# Fitting a minibinder to a TNase-like domain

How can a small helical protein grip a surface where greasy side chains lie among charges and exposed backbone? It has to cover the nonpolar patches while giving a partner to any polar group it takes away from water. This site, on a TNase-like domain-containing protein from Aminivibrio sp., posed that problem across helix, strand and loop.

Target sequence: MEEAARSGAGLWSRSENRIFNPSQVWSEATVLAGSFVTVRMTLERVEERGRRILLSQGRLTVTAYRNSRTEALLGLRKGDRVTVRGKLVLSPRGCEIPVASFLQVSRDSDG

Starting binder, 71 residues: DDYYSDEFKELVKEFLELKKEIKKAAKKGKKDKKLKKKAKKFIKKAKNSKVDKAVVKLMMNYIKNGLKAAN

In silico complex, binder last:
């Protein structure tokens, strides 16, 4: 009945303005691949592997090459709630959001 | 480690291309036997890759559901 509402208000993609959790992103990863997404996640791991920083929950990994723009991400800890904005890509073991700057990752205030 | 082999990058490119073709076919609501064969070849290639089975299954489900919608 509501065709305009079903088409996502026509003017914005629901994927573009929707805030996902990692489980939702993964379940729709093939639909979302190549698109910019906003994901709110609770970090299960904060790792540095080689020259890369990895922030993960479930099948979603946020990755960054370590440099002056991304080094601040190493201050994040397991259990931190963060909101990440970036392009979703498929990876061999799940899906990934590569980020080039700490500005793409913000610590959440639950208030 | 496994930061995106050339083979994986190519597989993703092929998937995204197939995704576009399936979307077009679904909009027309028209069966496309050539597209179905292309999808089968892709699925066989993906299954033979080193990509995690869960990722391959997600791709397969997208393709199968998309081809149904093209009917």
């Amino acid at each position: 009945m509501e065709e305009a509402a079903r088409s996502g208000a026509g003017l914005w993609s629901r994927s573009e303005n929707r805030i996902f959790n990692p489980s939702q992103v993964w379940s729709e990863a093939t639909v979302l691949a190549g698109s910019f997404v906003t994901v709110r996640m609770t970090l299960e791991r904060v790792e540095e592997r080689g020259r890369r920083i990895l922030l993960s929950q479930g099948r979603l990994t946020v990755t960054a090459y370590r440099n002056s723009r991304t080094e601040a991400l190493l201050g994040l800890r397991k259990g931190d709630r963060v909101t990440v904005r970036g392009k979703l890509v498929l990876s061999p073991r799940g899906c990934e959001i590569p980020v080039a700057s700490f500005l793409q990752v913000s610590r959440d205030s639950d208030g | 480690d496994d930061y995106y082999s050339d083979e994986f990058k190519e597989l993703v490119k092929e998937f995204l291309e197939l995704k576009k073709e399936i979307k077009k076919a679904a909009k027309k609501g028209k069966k496309d036997k050539k597209l179905k064969k292309k999808a089968k070849k892709f699925i066989k290639k993906a299954k033979n890759s080193k990509v995690d089975k869960a990722v391959v299954k997600l791709m397969m489900n997208y393709i199968k559901n998309g081809l149904k919608a093209a009917n």

All structures and binding changes here were computed, and none was measured.

In the starting model, the binder's first and third helices lay against the target's helical stretch around Trp26, Thr30 and Val31. The binder's Tyr4, Phe8, Val51 and Asp52 gathered around the target's Pro92 loop. Each variant was made from the best design so far, the incumbent, and compared with it. All edits were in the binder.

## Variant 1

Changing leucine 16 to alanine gave a much stronger predicted binder. In the first helix, the leucine had only grazed the target's Ala33, and the alanine made no lasting contact. The binder's Lys19 also lost its hydrogen bond to the backbone of the target's Val31. These contacts did not explain the gain, but the variant became the incumbent.

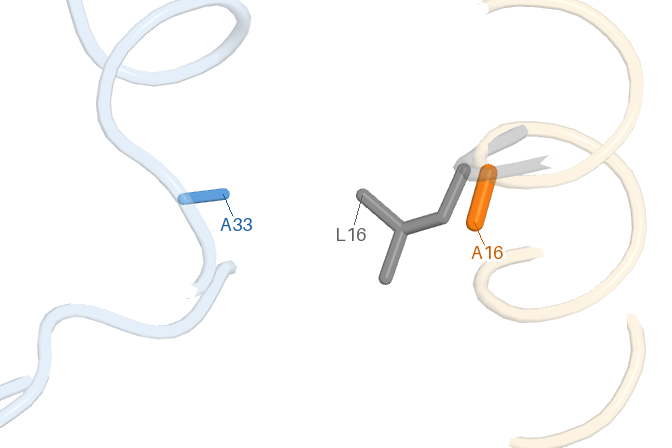
Leucine 16 to alanine beside the target's Ala33, with the old side chain gray, the new one orange and target residues blue. Each close-up shows one of several predicted models, with close polar atoms joined by dashes; the text follows the consensus of the predictions, so the two can differ.

## Variant 2

For alanine 26 to isoleucine, the computed verdict was little change. Neither side chain at this first-helix position engaged the target, so the added bulk presumably had nothing there to bury. The incumbent stayed.

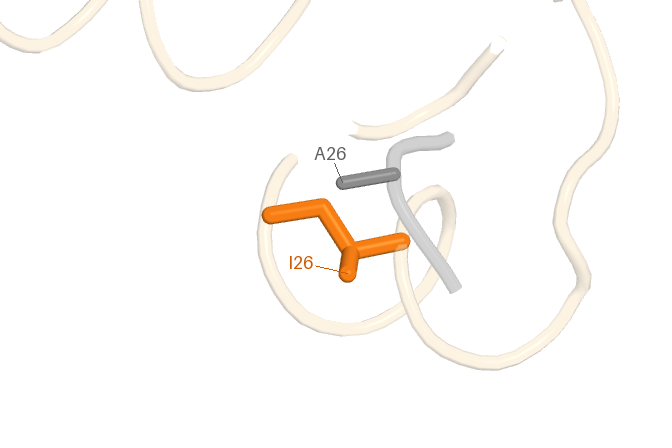
Alanine 26 to isoleucine, with no target residue near enough to draw.

## Variant 3

Lysine 19 to glutamate, lysine 38 to arginine and tyrosine 62 to phenylalanine together were predicted to diminish binding sharply. The variant could not be placed reliably and was dropped. The binder's Lys19 had hydrogen-bonded to the backbone of the target's Thr30, and its Tyr62 had rested on Thr30 and Val31. Its Lys38, in the second helix, had been out of contact. Glutamate cannot donate a hydrogen bond to a backbone carbonyl, which made it a plausible but unproven cause.

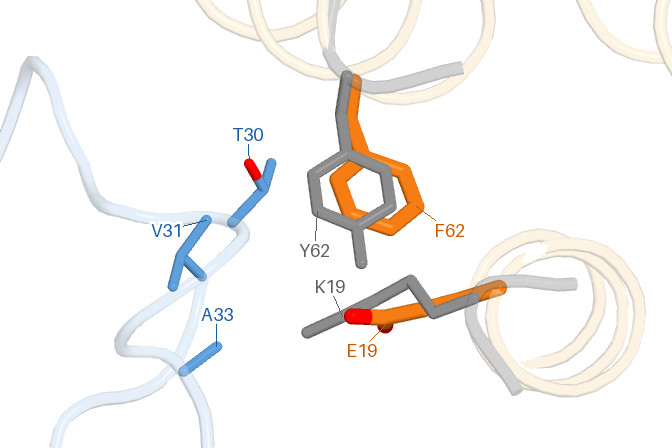
Tyrosine 62 to phenylalanine and lysine 19 to glutamate, with the target's Thr30, Val31 and Ala33.

## Variant 4

Taken together, aspartate 1 to phenylalanine, leucine 58 to asparagine and tyrosine 62 to glutamine appeared strongly to disfavor binding in the model. No trustworthy complex emerged, and the incumbent stood. The binder's terminal Asp1 had only brushed the target's Arg52, whereas its Leu58 and Tyr62 had covered the target's Trp26, Thr30 and Val31. Putting polar amides on that face of the third helix probably spoiled a hydrophobic contact.

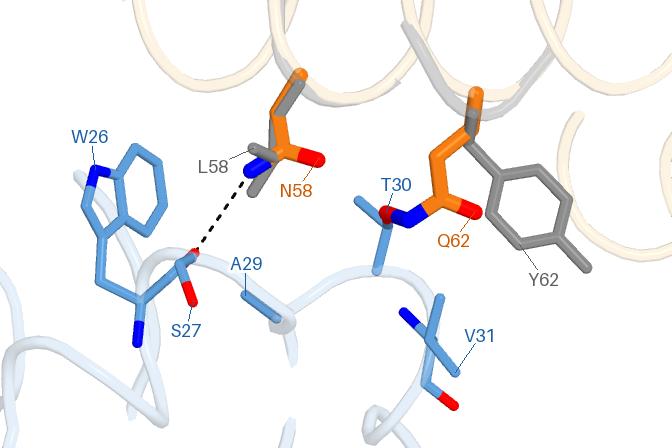
Leucine 58 to asparagine and tyrosine 62 to glutamine, opposite the target's Trp26, Thr30 and Val31.

## Variant 5

Computationally, the binder carrying alanine 54 to threonine compared very unfavorably with the incumbent. The alanine, early in the third helix, had sat against the target's Trp26, and this edit alone left the binding geometry uncertain. Threonine branches at its beta carbon, which may have been awkward in a helix so close to the indole ring. Alanine was retained.

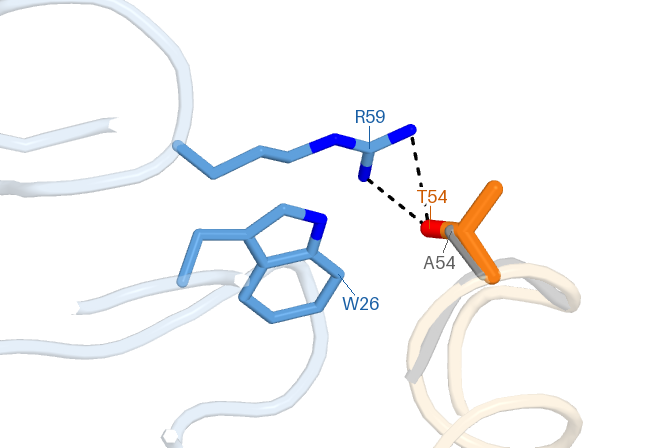
Alanine 54 to threonine near the target's Trp26 and Arg59.

## Variant 6

Changing tyrosine 3 to phenylalanine gave a binder predicted to be about equally effective. In the binder's N-terminal loop, either ring lay against the target's Arg52, suggesting that the hydroxyl added little. The incumbent kept its tyrosine.

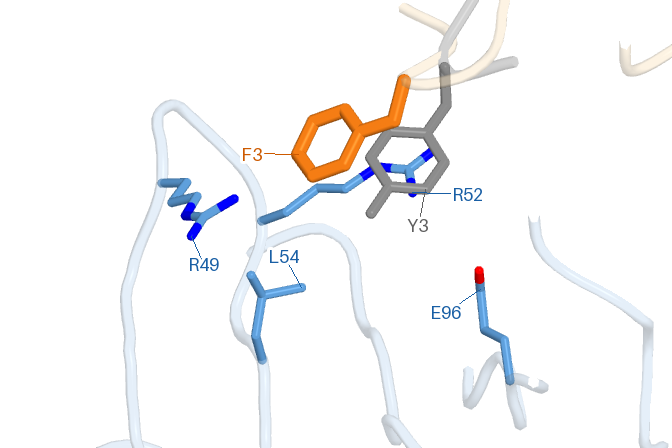
Tyrosine 3 to phenylalanine, with the target's Arg49, Arg52, Leu54 and Glu96.

## Variant 7

For lysine 19 to arginine with tyrosine 62 to phenylalanine, the computed verdict was improved binding. The lysine had bonded to the target's backbone at Thr30 alone. The arginine reached the backbone of Thr30, Val31 and Ala33 and leaned on Ala33, as suits a broad guanidinium donor near the end of a helix. The phenylalanine kept the tyrosine's contacts and added the target's Leu11.

Elsewhere, the binder's Lys23 met the target's Trp12, while its Ala54 eased away from Trp26. Either edit could have driven the gain, and both were carried forward. The result also argued that Phe62 alone had not sunk variant 3.

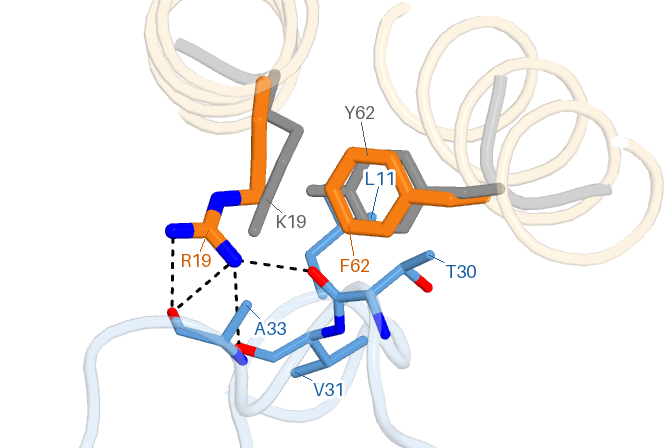
Lysine 19 to arginine and tyrosine 62 to phenylalanine, with the target's Leu11, Thr30, Val31 and Ala33.

## Variant 8

By the model's account, arginine 19 to lysine with alanine 54 to glutamate likely diminished binding. The lysine kept only the bond to the target's Thr30 backbone. The glutamate lay against the target's Trp26 and Arg59, while the binder's Leu58 slipped off Ala29 and Thr30. Either change could have been costly, and neither was kept. Still, the complex held with glutamate, so size alone seemed not to explain the earlier result with threonine.

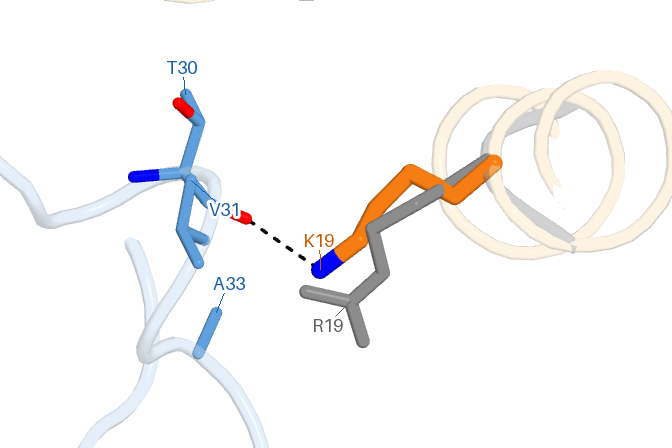
Arginine 19 to lysine beside the target's Thr30, Val31 and Ala33.

## Variant 9

As a set, lysine 23 to leucine, aspartate 52 to tryptophan and alanine 54 to valine appeared highly unfavorable to predicted binding. The variant had no dependable docking arrangement and was discarded. The binder's Lys23 had touched the target's Leu11 and Trp12. Its Asp52, in the loop before the third helix, had formed a salt bridge with the target's Arg59 and a backbone hydrogen bond with Pro92. Tryptophan could not replace that charge, and valine brought beta branching back to position 54, so there were several suspects.

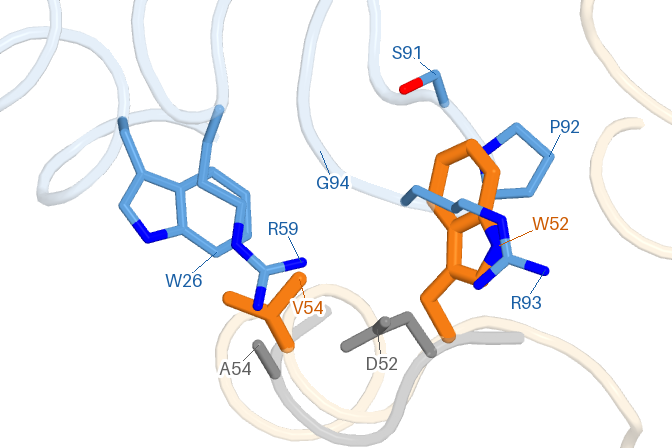
Aspartate 52 to tryptophan and alanine 54 to valine, laid onto the earlier design's pose near the target's Trp26, Arg59 and Pro92.

## Variant 10

In the calculation, the binder carrying leucine 58 to valine and alanine 69 to methionine bound far less favorably than the incumbent, which stayed. Its position on the target was unresolved. The binder's Leu58 had spanned the target's Trp26, Ala29 and Thr30, while its Ala69 had just reached Leu11. The shorter valine may have left a gap in the middle of the interface, though the methionine could not be cleared.

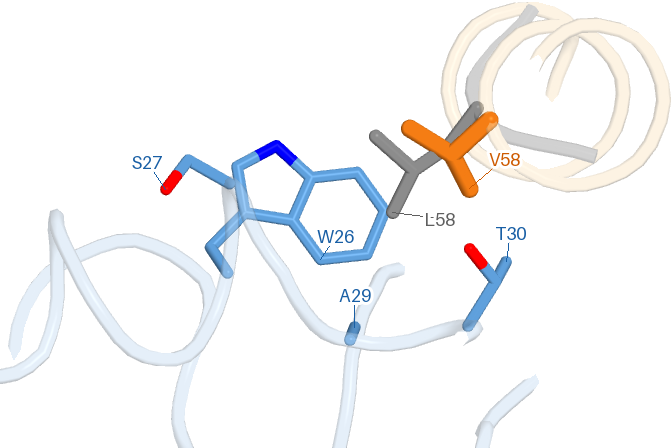
Leucine 58 to valine facing the target's Trp26, Ala29 and Thr30.

## Variant 11

Changing asparagine 65 to arginine produced a binder expected to be about as effective as the incumbent. The asparagine, in the third helix, had made no persistent contact, and the longer arginine hydrogen-bonded to the backbone of the target's Ala9. A bond at the rim competes with water, which might explain why it brought no clear benefit. The edit was not adopted.

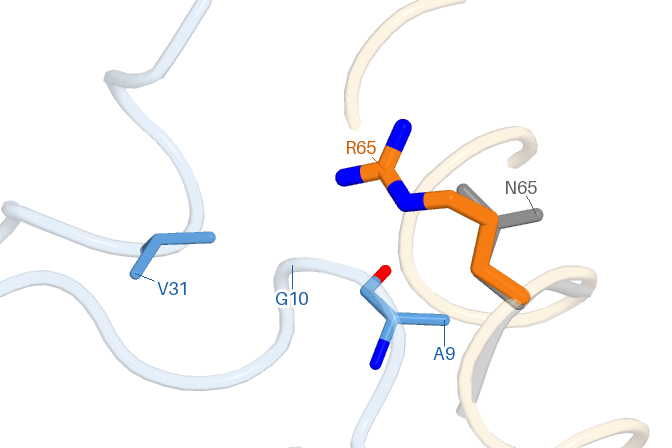
Arginine replacing asparagine 65, near the target's Ala9, Gly10 and Val31.

## Variant 12

For tyrosine 3 to histidine, phenylalanine 8 to methionine and valine 51 to asparagine, the predicted verdict was much worse binding. The histidine let go of the target's Arg52. The binder's Phe8, in the first helix, had covered the target's Leu90, Ser91 and Pro92, but methionine reached only Pro92. The asparagine, like the valine, touched that proline.

The binder's Tyr4 and Val12 found new contacts along this target loop, but Tyr4 lost Ser91 and its hydrogen bond to Glu96, and Leu58 lost Ala29. The rearrangement apparently could not replace the aromatic packing, and the variant was set aside.

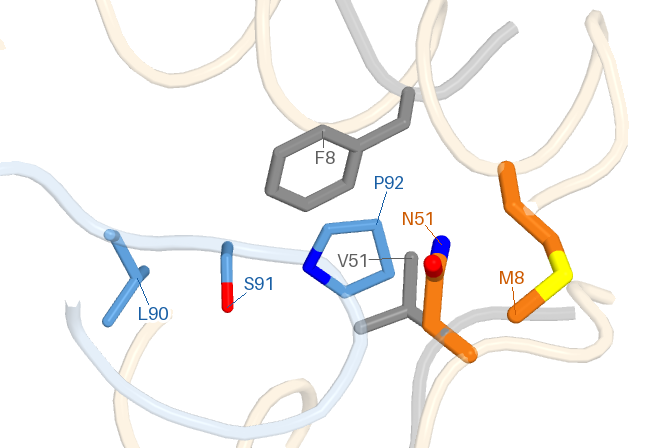
Phenylalanine 8 to methionine and valine 51 to asparagine around the target's Leu90, Ser91 and Pro92.

## Variant 13

According to the model, phenylalanine 15 to aspartate, arginine 19 to alanine and alanine 54 to serine likely weakened binding greatly. No credible placement remained, and the incumbent held. The binder's Phe15 had bridged the target's Thr30 and Leu90 from the first helix, a poor setting for a carboxylate. Alanine removed the backbone bonds made by Arg19, and serine put a hydroxyl near the target's Trp26. Their separate costs were unknown.

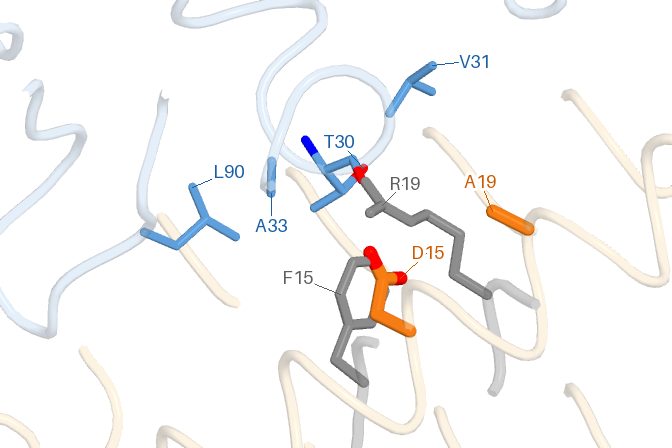
Arginine 19 to alanine and phenylalanine 15 to aspartate, with the target's Thr30, Val31, Ala33 and Leu90.

## Variant 14

Taken as a pair, aspartate 52 to tryptophan and valine 55 to tyrosine appeared to disfavor computed binding heavily. The model could not settle on a complex, and both edits were dropped. The binder's Val55 had fitted between the target's Trp26 and its loop at Arg93 and Gly94. Large rings may have crowded this junction, and the salt bridge to the target's Arg59 was again forfeited.

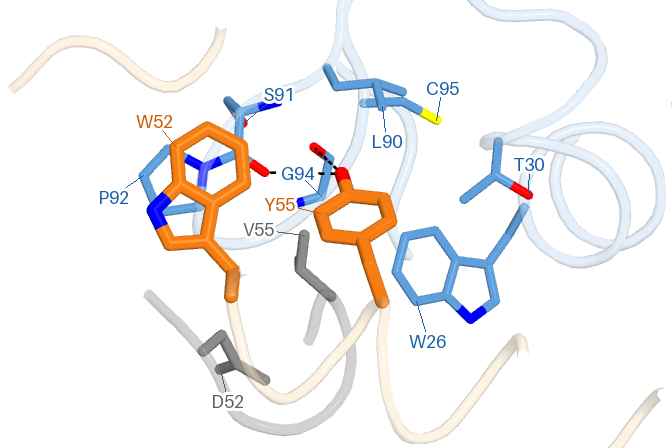
Valine 55 to tyrosine and aspartate 52 to tryptophan, between the target's Trp26 and its Leu90 to Gly94 stretch.

## Variant 15

Computationally, the binder carrying tyrosine 3 to glutamine and phenylalanine 8 to lysine compared unfavorably with the incumbent and was not kept. Glutamine lost the target's Arg52, and lysine held only Pro92 of the phenylalanine's former partners. The binder's Tyr4, Val12 and Val55 picked up contacts around that loop, but its Leu58 left the target's Ala29 and Thr30. As in variant 12, flexible side chains seemed poor substitutes for these two rings.

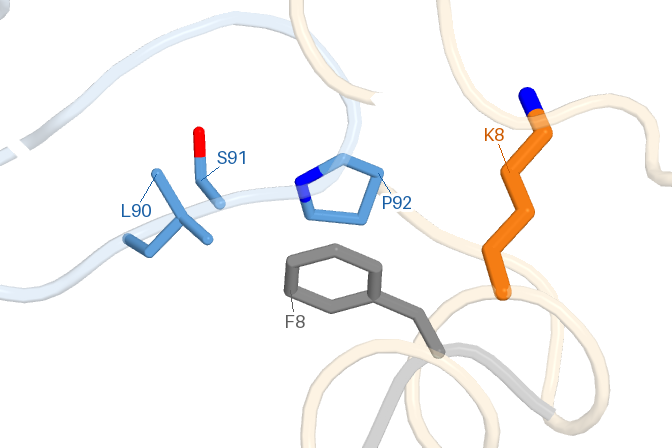
Phenylalanine 8 to lysine against the target's Leu90, Ser91 and Pro92.

## Variant 16

Combining alanine 16 to leucine, asparagine 65 to arginine and alanine 69 to isoleucine gave a stronger predicted binder, which became the incumbent. Near the end of the third helix, isoleucine settled against the target's Leu11, which alanine had hardly reached. The arginine bonded to the backbone of the target's Gly10, and the restored leucine again skimmed Ala33.

Since Arg65 alone had been neutral, the new hydrophobic contact was an attractive explanation, although it was never isolated. The return of Leu16 suggested that alanine's earlier advantage depended on the surrounding sequence.

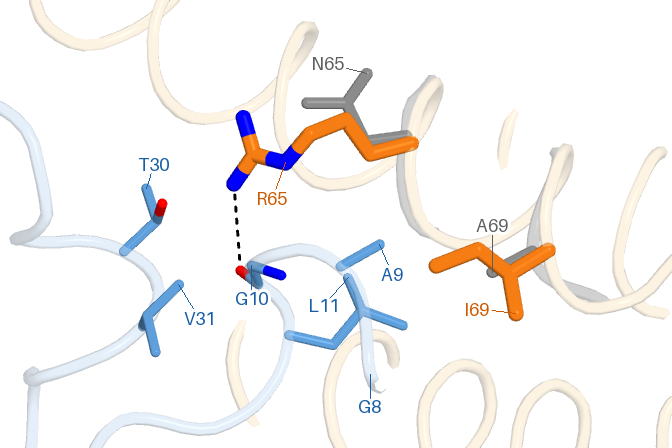
Alanine 69 to isoleucine and asparagine 65 to arginine beside the target's Ala9, Gly10 and Leu11.

## Variant 17

For phenylalanine 8 to tyrosine, arginine 19 to alanine and phenylalanine 62 to arginine, the computed verdict was far worse binding. The predicted arrangement became unreliable, and the incumbent remained. The edits added a hydroxyl by the target's Leu90 and Pro92, removed the arginine's backbone bonds, and put a charge where a ring had covered the target's Leu11, Thr30 and Val31. With so much disturbed, little could be concluded about tyrosine at position 8.

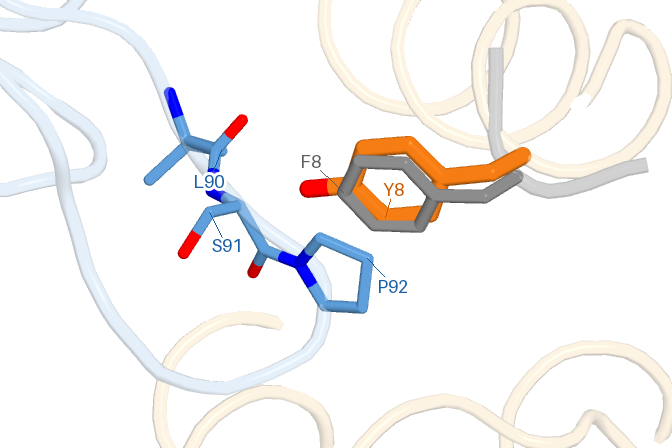
Phenylalanine 8 to tyrosine near the target's Leu90, Ser91 and Pro92.

## Variant 18

Valine 12 to alanine likely had little effect on binding, by the model's estimate. This first-helix valine had made only glancing contact with the target's Leu90, and alanine made no sustained contact, so there was apparently little to lose. Valine stayed.

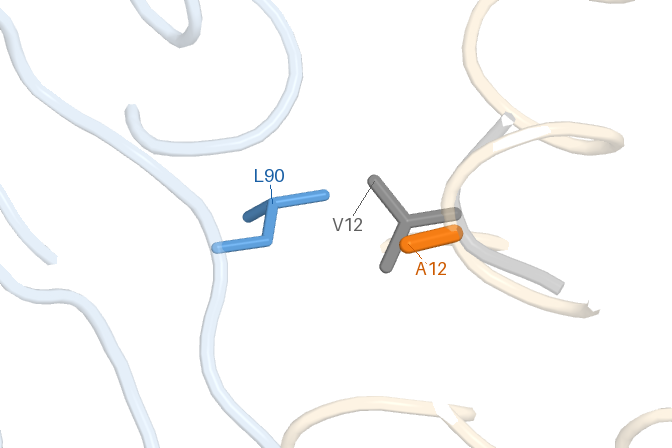
Valine 12 to alanine beside the target's Leu90.

## What the predictions favored

The best design overall was variant 16, with a confidently modelled interface and far better predicted binding than the start. It differed from the starting binder at Arg19, Phe62, Arg65 and Ile69.

Final binder: DDYYSDEFKELVKEFLELRKEIKKAAKKGKKDKKLKKKAKKFIKKAKNSKVDKAVVKLMMNFIKRGLKIAN

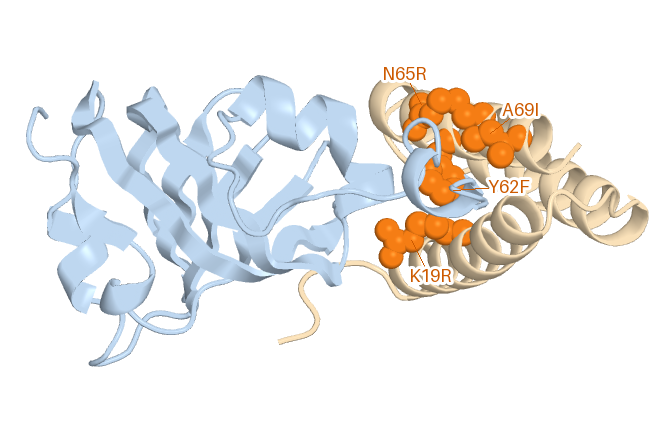
The final complex, with the target pale blue, the binder pale orange and the side chains that differ from the start as orange spheres.

The predictions favored a hydrophobic face on the binder's third helix, with Val55 and Leu58 against the target's Trp26, Phe62 over its Leu11, Thr30 and Val31, and Ile69 on its Leu11. On the first helix, they favored aromatic rings at positions 8 and 15, covering the target's Leu90 and Pro92 region and its Thr30. In the N-terminal loop, either tyrosine or phenylalanine served at position 3 against the target's Arg52.

The preferred designs also supplied well-placed polar partners: Arg19 for the target's backbone at Thr30, Val31 and Ala33, Asp52 for its Arg59, and Tyr4 for its Glu96. The binder's Arg65 was compatible, but brought no clear gain by itself.

The clearest edit to avoid was threonine at binder position 54, where alanine remained the safest choice. With less certainty, because those edits came in groups, the predictions also argued against polar or charged replacements on the hydrophobic face, shortening Leu58, bulky rings at 52 and 55, losing the rings at 3 and 8, and removing the hydrogen-bond donor at 19.